The binder covers a surface of a thioredoxin domain-containing protein from Burkholderiales, where loops and a short stretch of strand are bordered by arginine-bearing helices.

Target sequence: MLSLCAPLAAALEIVPFSAEALAQAQRADAPIALHFHSKSCGTCRLQAKAFEAMRADTGLALTLLVVDFDEDRETSRAFRVMAPGALIVLRGSVERARLLGVVEPERLRAALRSAL

Starting binder: QTAEEMLDIAQAQLDEMAENGMSVSDFGQALIYMVDELIEQFGPGSITRRDRRRLIRIHRRALRRLRRRLRQ

Computed backbone of the complex, before any changes:
Amino acid sequence: MLSLCAPLAAALEIVPFSAEALAQAQRADAPIALHFHSKSCGTCRLQAKAFEAMRADTGLALTLLVVDFDEDRETSRAFRVMAPGALIVLRGSVERARLLGVVEPERLRAALRSAL
Amino acid sequence: QTAEEMLDIAQAQLDEMAENGMSVSDFGQALIYMVDELIEQFGPGSITRRDRRRLIRIHRRALRRLRRRLRQ
Repeated sequence: MLSLCAPLAAALEIVPFSAEALAQAQRADAPIALHFHSKSCGTCRLQAKAFEAMRADTGLALTLLVVDFDEDRETSRAFRVMAPGALIVLRGSVERARLLGVVEPERLRAALRSAL
Repeated sequence: QTAEEMLDIAQAQLDEMAENGMSVSDFGQALIYMVDELIEQFGPGSITRRDRRRLIRIHRRALRRLRRRLRQ
């Protein structure tokens, strides 16, 4: 009855941050990442472009939560992020990677994979 | 949780941003954010003259590292 439609893992899912989404990943011990993004940050735009291209990568089965660095001080404080352009990668509640100002896609991808 | 601890974190993050080549504009935005956070977390008068001088030195040090990198 159940067809194995594809052995492909879910693609990278890029959505706005919500505390509920983070809490759900923590409860499930699931991989999840946070991208601290500011509209006035050129590095952030390069990073976002790289993440968007990674949506085609069938091996990146995790959610990337985009934190509004300009408006969400509470989340920035919780993660001790004091500048835009940070990527934090978690498995459940365990931090697996933290990159600041990195734009190279291969480094960003390696960080994301560290939680899988 | 102290202003000094917050400045230590800021220094480390600005140094890493400079190592990775973030723009001068991005450093300026980070400085503004850090000042705003000090005021918000610790209240009026939380930024002493000493704290301001340290924040300026941290920012200036990070910018020097970025300028060296751009000359490569």

The binder's first helix lies along target Arg80, Met82 and Leu100, while its second reaches Cys41, Thr43, Phe69, Arg73 and Arg77. All structures, and all verdicts on whether a swap strengthens, weakens or maintains binding, are computed rather than measured. Every swap is made in the binder, and each round builds on the best design so far.

## Round 1: positions 20 and 33

With asparagine 20 to glutamate and tyrosine 33 to asparagine, the binder's predicted hold loosens. Originally, Asn20 in the first helix hydrogen-bonds to target Arg107 and the Leu100 backbone, while Tyr33 in the second rests against target Phe69 and Met82. The variant cannot be placed reliably, so its contacts are unknown.

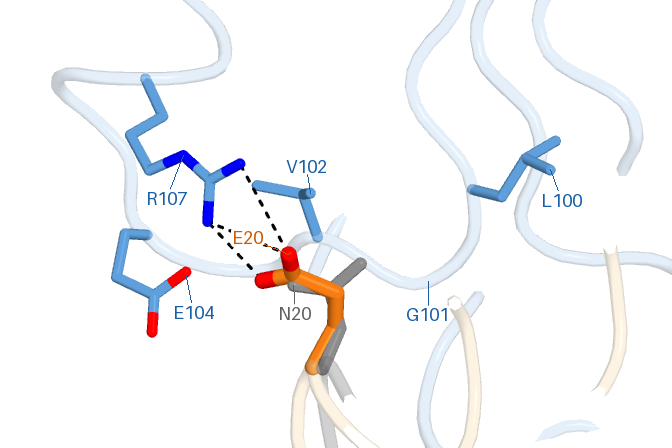
Asparagine 20 to glutamate near target Leu100 and Arg107, with the old side chain gray, the new one orange and target residues blue. Only one of the repeated predictions is pictured each time, with dashes for its possible hydrogen bonds; the text counts only contacts that most of the models share.

## Round 2: positions 29 and 37

Compared with the best design so far, the binder carrying glutamine 29 to isoleucine and glutamate 37 to aspartate shows essentially no change in predicted affinity. In the second helix, Gln29 only grazes target Ser40, whereas Ile29 packs against Ser40, Cys41, Phe69 and Pro84. Asp37, though shorter, keeps the salt bridges to target Arg73 and Arg77. Neither swap is kept.

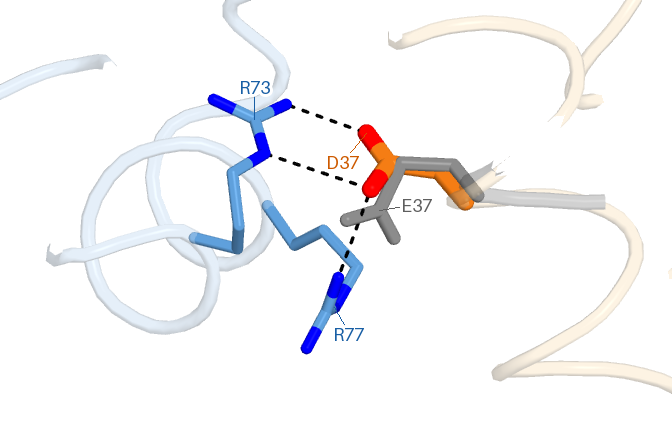
Glutamate 37 to aspartate beside target Arg73 and Arg77.

## Round 3: positions 9, 10 and 29

For predicted binding, the combination of isoleucine 9 to glutamate, alanine 10 to methionine and glutamine 29 to methionine is beneficial. Ile9 leans on target Arg80 and Met82; Glu9 forms a salt bridge with the arginine and still touches the methionine. Met10 packs against Met82, which alanine scarcely reached, while Met29 makes no stable contact. Charge pairing and nonpolar packing may both contribute, and all three swaps carry forward.

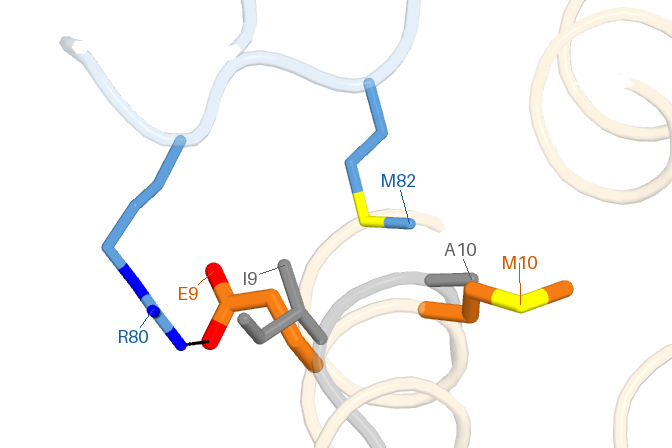
Isoleucine 9 to glutamate and alanine 10 to methionine beside target Arg80 and Met82.

## Round 4: position 22

Swapping methionine 22 to glutamine leaves the modelled hold about the same. This loop residue keeps its contact with target Thr43 and adds Gly101, suggesting that a polar side chain serves equally well. Met22 stays.

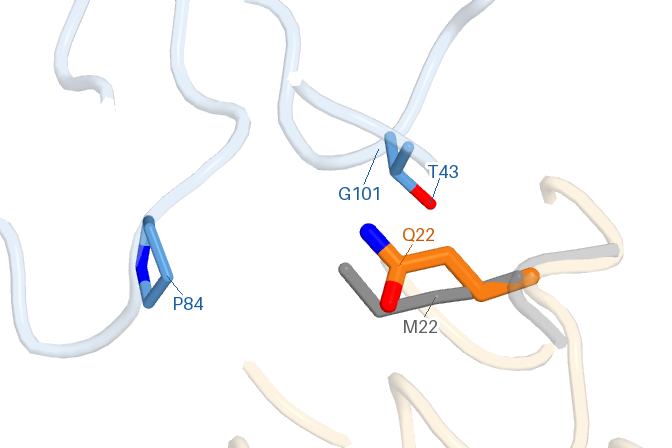
Methionine 22 to glutamine near target Thr43 and Gly101.

## Round 5: positions 20 and 26

The binder carrying asparagine 20 to histidine and aspartate 26 to glutamate shows a large loss of predicted affinity. His20 still bonds to target Arg107 but loses the hydrogen bond to the Leu100 backbone. Glu26, in the second helix, preserves aspartate's hydrogen bonds to target Gly42 and Thr43. Binder Tyr33 also loses contact with target Asp70 and Pro84. The larger side chains may disturb a close fit, though their effects cannot be separated.

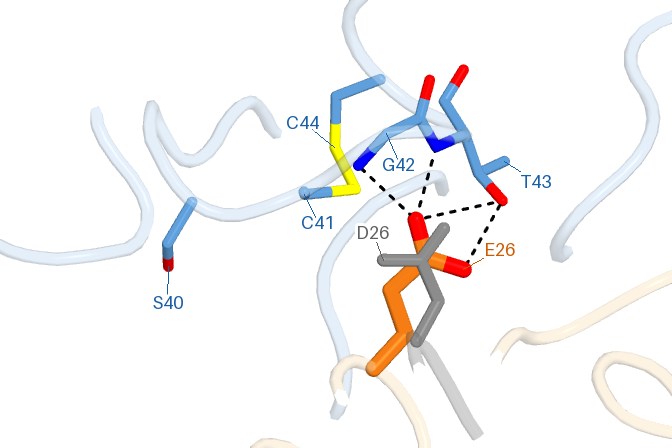
Aspartate 26 to glutamate beside target Cys41, Gly42 and Thr43.

## Round 6: position 40

As far as computed binding goes, glutamate 40 to aspartate is neutral. In the second helix, Asp40 forms a salt bridge with target Arg77, which Glu40 only brushed. Binder Glu37 already pairs with that arginine, perhaps leaving little to gain, and the swap is dropped.

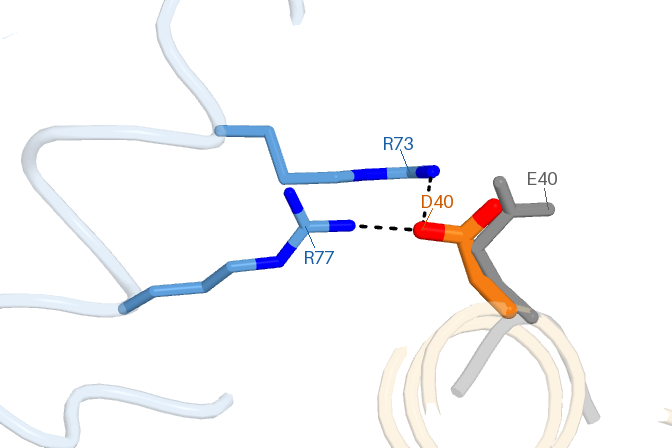
Glutamate 40 to aspartate near target Arg73 and Arg77.

## Round 7: position 3

With alanine 3 to valine, the predicted hold tightens. Neither residue, near the start of the first helix, touches the target consistently, so contacts do not explain the gain. Val3 carries forward.

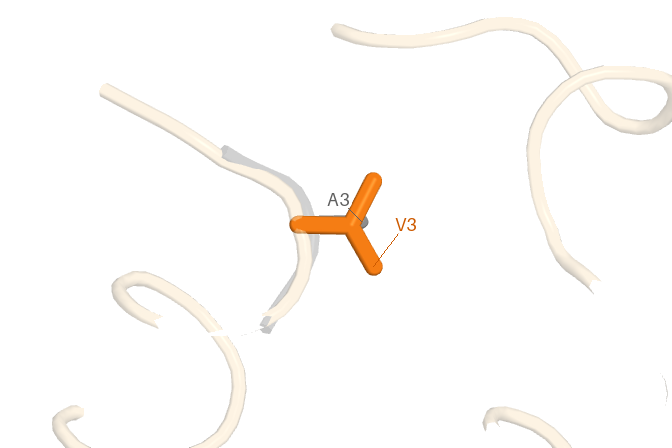
Alanine 3 to valine, with no target residue close enough to be drawn.

## Round 8: positions 1, 23 and 34

The binder carrying glutamine 1 to glutamate, serine 23 to glutamate and methionine 34 to lysine loses predicted affinity. The glutamates, at the terminus and in the loop, give up faint contacts with target Arg80 and Thr43. Lys34 retains methionine's packing against target Met82 and adds hydrogen bonds to Ser76 and the Val81 backbone. However, the salt bridges from binder Glu9 to Arg80 and Glu37 to Arg73 disappear, possibly because a positive charge suits this arginine-rich area poorly.

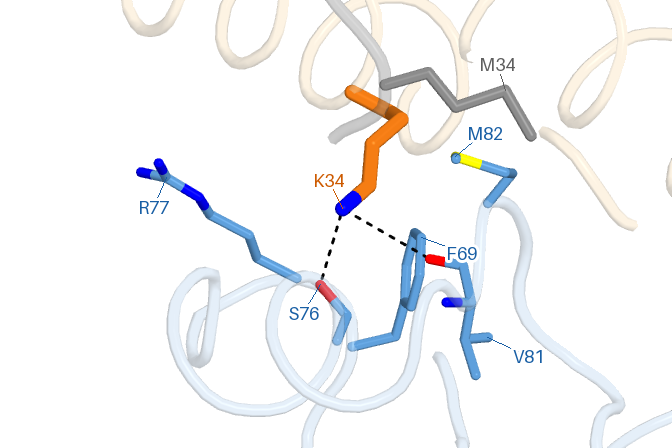
Methionine 34 to lysine near target Ser76, Val81 and Met82, with the old binder laid onto the new pose.

## Round 9: positions 1 and 33

Together, glutamine 1 to leucine and tyrosine 33 to aspartate are detrimental to modelled binding. Leu1 has no lasting target contact. Tyr33 packs against target Phe69 and Pro84 and hydrogen-bonds to Asp70, but Asp33 keeps only Phe69. Binder Glu9 also loses its salt bridge. A small acid plausibly fits this partly nonpolar site poorly.

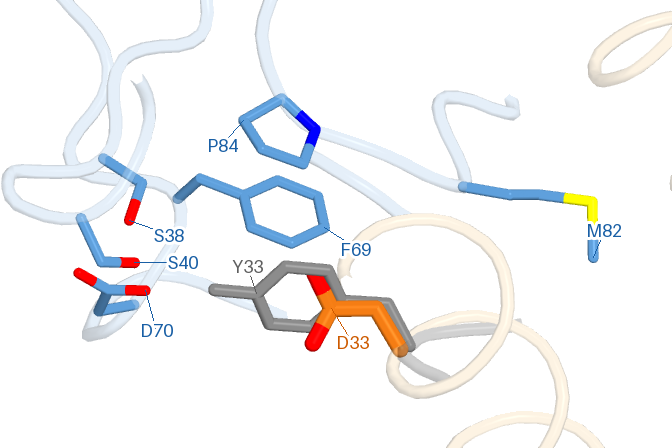
Tyrosine 33 to aspartate near target Phe69, Asp70 and Pro84.

## Round 10: position 33

With tyrosine 33 to glutamate alone, the predicted hold loosens. Glu33 still touches target Phe69 and gains a salt bridge to Arg73, but it loses Pro84 and puts a negative charge beside Asp70, tyrosine's hydrogen-bond partner. Repulsion and reduced packing probably outweigh the new pairing.

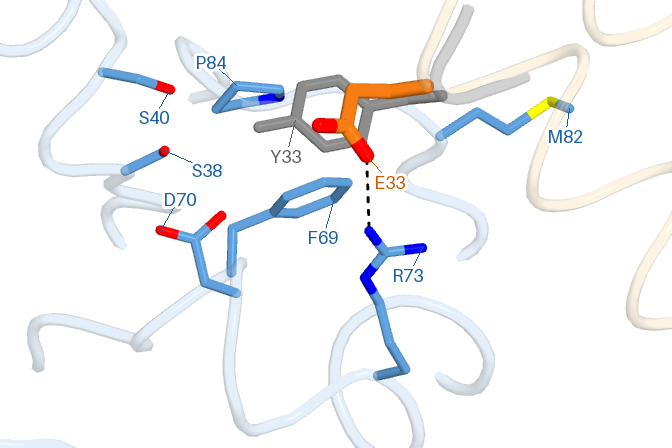
Tyrosine 33 to glutamate near target Phe69, Asp70 and Arg73.

## Round 11: position 21

The binder carrying glycine 21 to alanine shows no real change in computed affinity. Neither loop residue holds a target contact, and neighboring binder Met22 trades target Thr43 for Val103. The swap is not retained.

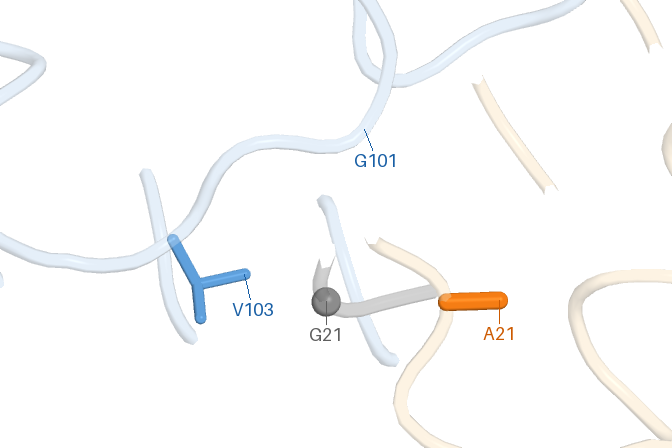
Glycine 21 to alanine near target Gly101 and Val103.

## Round 12: position 24

For predicted binding, valine 24 to glutamate is beneficial. This position at the start of the second helix has no steady target contact before or after, leaving the cause unclear. Acidic residues often stabilize the beginning of a helix, which might contribute. Glu24 carries forward.

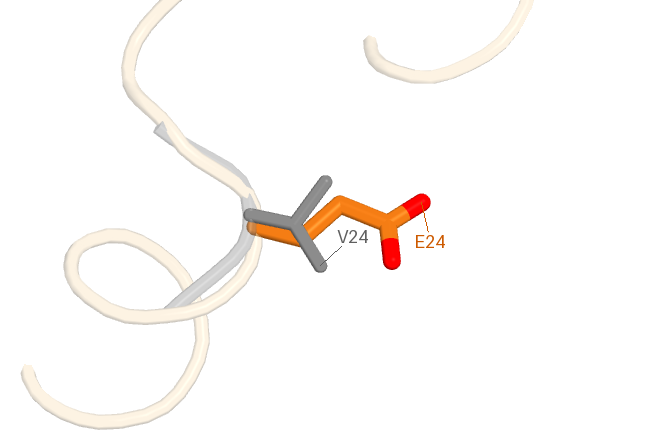
Valine 24 to glutamate, with no target residue close enough to be drawn.

## Round 13: positions 21 and 22

With glycine 21 to isoleucine and methionine 22 to asparagine, the modelled hold tightens. Ile21 takes over from Met22 in packing against target Thr43, while Asn22 lightly touches Val103 and Glu104. Binder Asn20 also regains contact with target Gly101. The loop may sit better this way, and both swaps are kept.

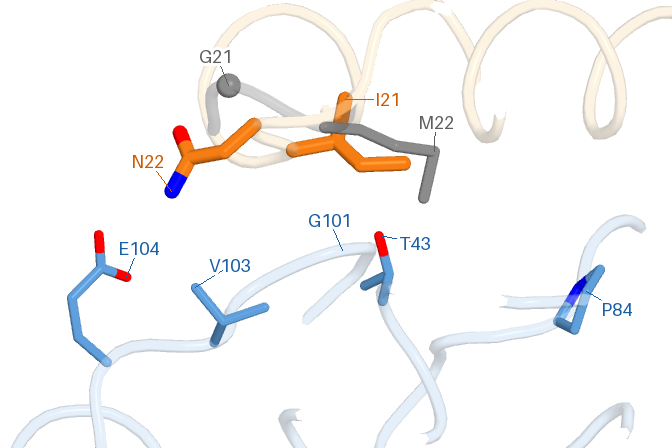
Glycine 21 to isoleucine and methionine 22 to asparagine near target Thr43, Val103 and Glu104.

## Round 14: positions 9, 21 and 33

The binder carrying glutamate 9 to isoleucine, isoleucine 21 to glycine and tyrosine 33 to arginine shows a loss of predicted affinity. The two reversions remove the salt bridge to target Arg80 and the loop's packing against Thr43. Tyr33 by now hydrogen-bonds to target Ser38, Ser40 and Asp70; Arg33 instead bonds to the Phe69 backbone and lies near the like-charged Arg73. Any of these changes could contribute.

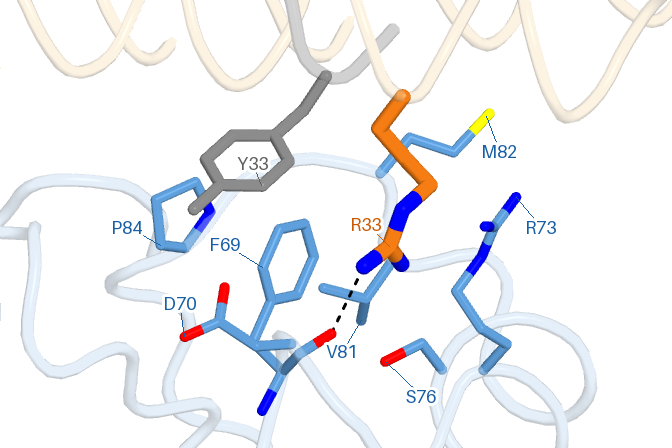
Tyrosine 33 to arginine near target Phe69, Asp70 and Arg73.

## Round 15: positions 20, 30 and 34

In combination, asparagine 20 to histidine, alanine 30 to arginine and methionine 34 to isoleucine are strongly detrimental to computed binding. His20 again lacks the bond to the target's Leu100 backbone, and Ile34 largely withdraws from Met82. Arg30 reaches further than alanine, engaging target Ala83 and Pro84, but binder Tyr33 loses its bond to Asp70. Both histidine variants fare very poorly, which implicates that swap without isolating it.

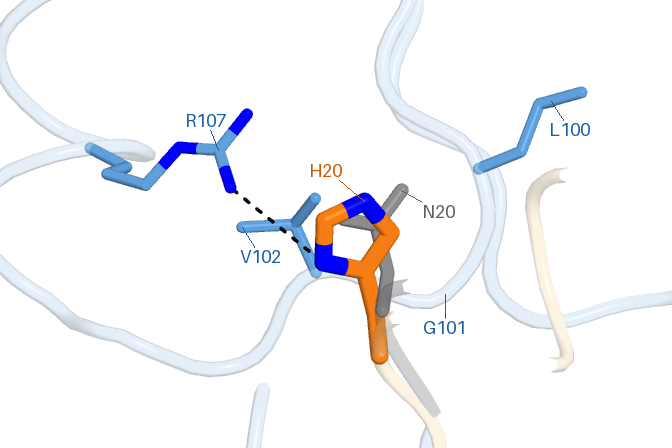
Asparagine 20 to histidine beside target Leu100, Gly101 and Arg107.

## Round 16: positions 9, 21 and 33

With glutamate 9 to phenylalanine, isoleucine 21 to threonine and tyrosine 33 to proline, the predicted hold loosens sharply. Phe9 packs against target Arg80 without a salt bridge, Thr21 merely skims Thr43, and Pro33 keeps only Phe69 among tyrosine's partners. Binder Gln13 also loses its bond to the Met82 backbone. Weakening several parts of the interface together may account for the drop.

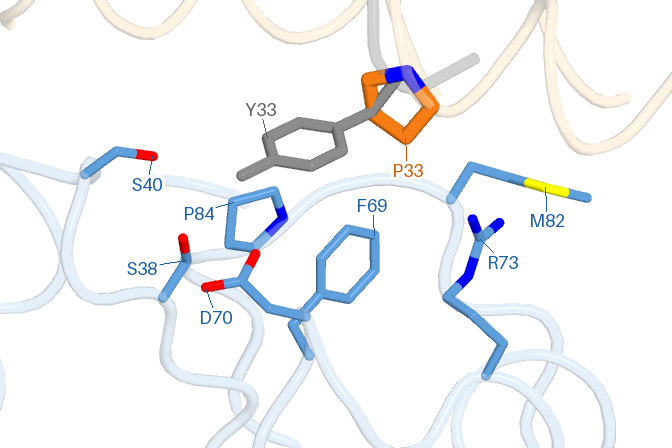
Tyrosine 33 to proline near target Ser38, Ser40, Phe69 and Asp70.

## Round 17: positions 16 and 33

The binder carrying glutamate 16 to threonine and tyrosine 33 to proline shows about the same predicted affinity as the best design so far. Thr16, in the first helix, packs against target Leu100 as glutamate did. Pro33 again touches only Phe69 and can strain a helix, so the contacts do not explain this tolerance. Unless Thr16 compensates, the previous round's loss likely owes much to positions 9 and 21. Neither swap is kept.

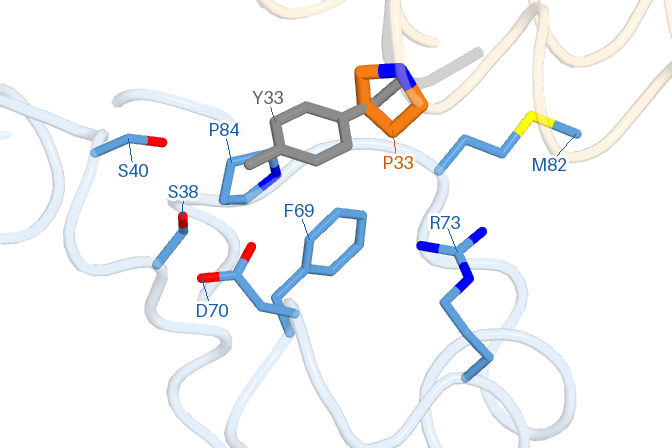
Tyrosine 33 to proline beside target Phe69, Asp70 and Pro84.

## What the predictions favor

The best design overall comes from round 13 and includes the swaps from rounds 3, 7 and 12. It is predicted to bind far better than the starting binder, with a confidently modelled interface.

Final binder: QTVEEMLDEMQAQLDEMAENINSESDFGMALIYMVDELIEQFGPGSITRRDRRRLIRIHRRALRRLRRRLRQ

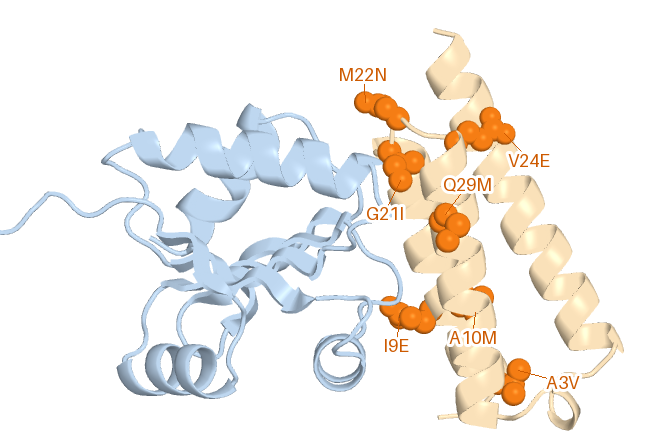
The final complex, with the target pale blue, the binder pale orange and side chains that differ from the start as orange spheres.

The predictions favor nonpolar packing around target Met82, supplied by binder Met6, Met10 and Met34, with Met17 against Ala83 and Leu100 and Ile21 against Thr43. Binder Gln13, Asn20 and Asp26 provide polar groups that bond to the target backbone. Acids at binder positions 9, 37 and 40 pair with target Arg80, Arg73 and Arg77, and aspartate appears adequate at 37 or 40. Val3 and Glu24 help in the models without steady contact.

At binder position 33, tyrosine combines ring packing with hydrogen bonds, although proline is tolerated alongside Thr16. The predictions argue against a charge there, most directly glutamate. On evidence from combined swaps only, they also discourage replacing Asn20, lengthening Asp26, removing Glu9 and Ile21, or placing positive charges at positions 30 and 34.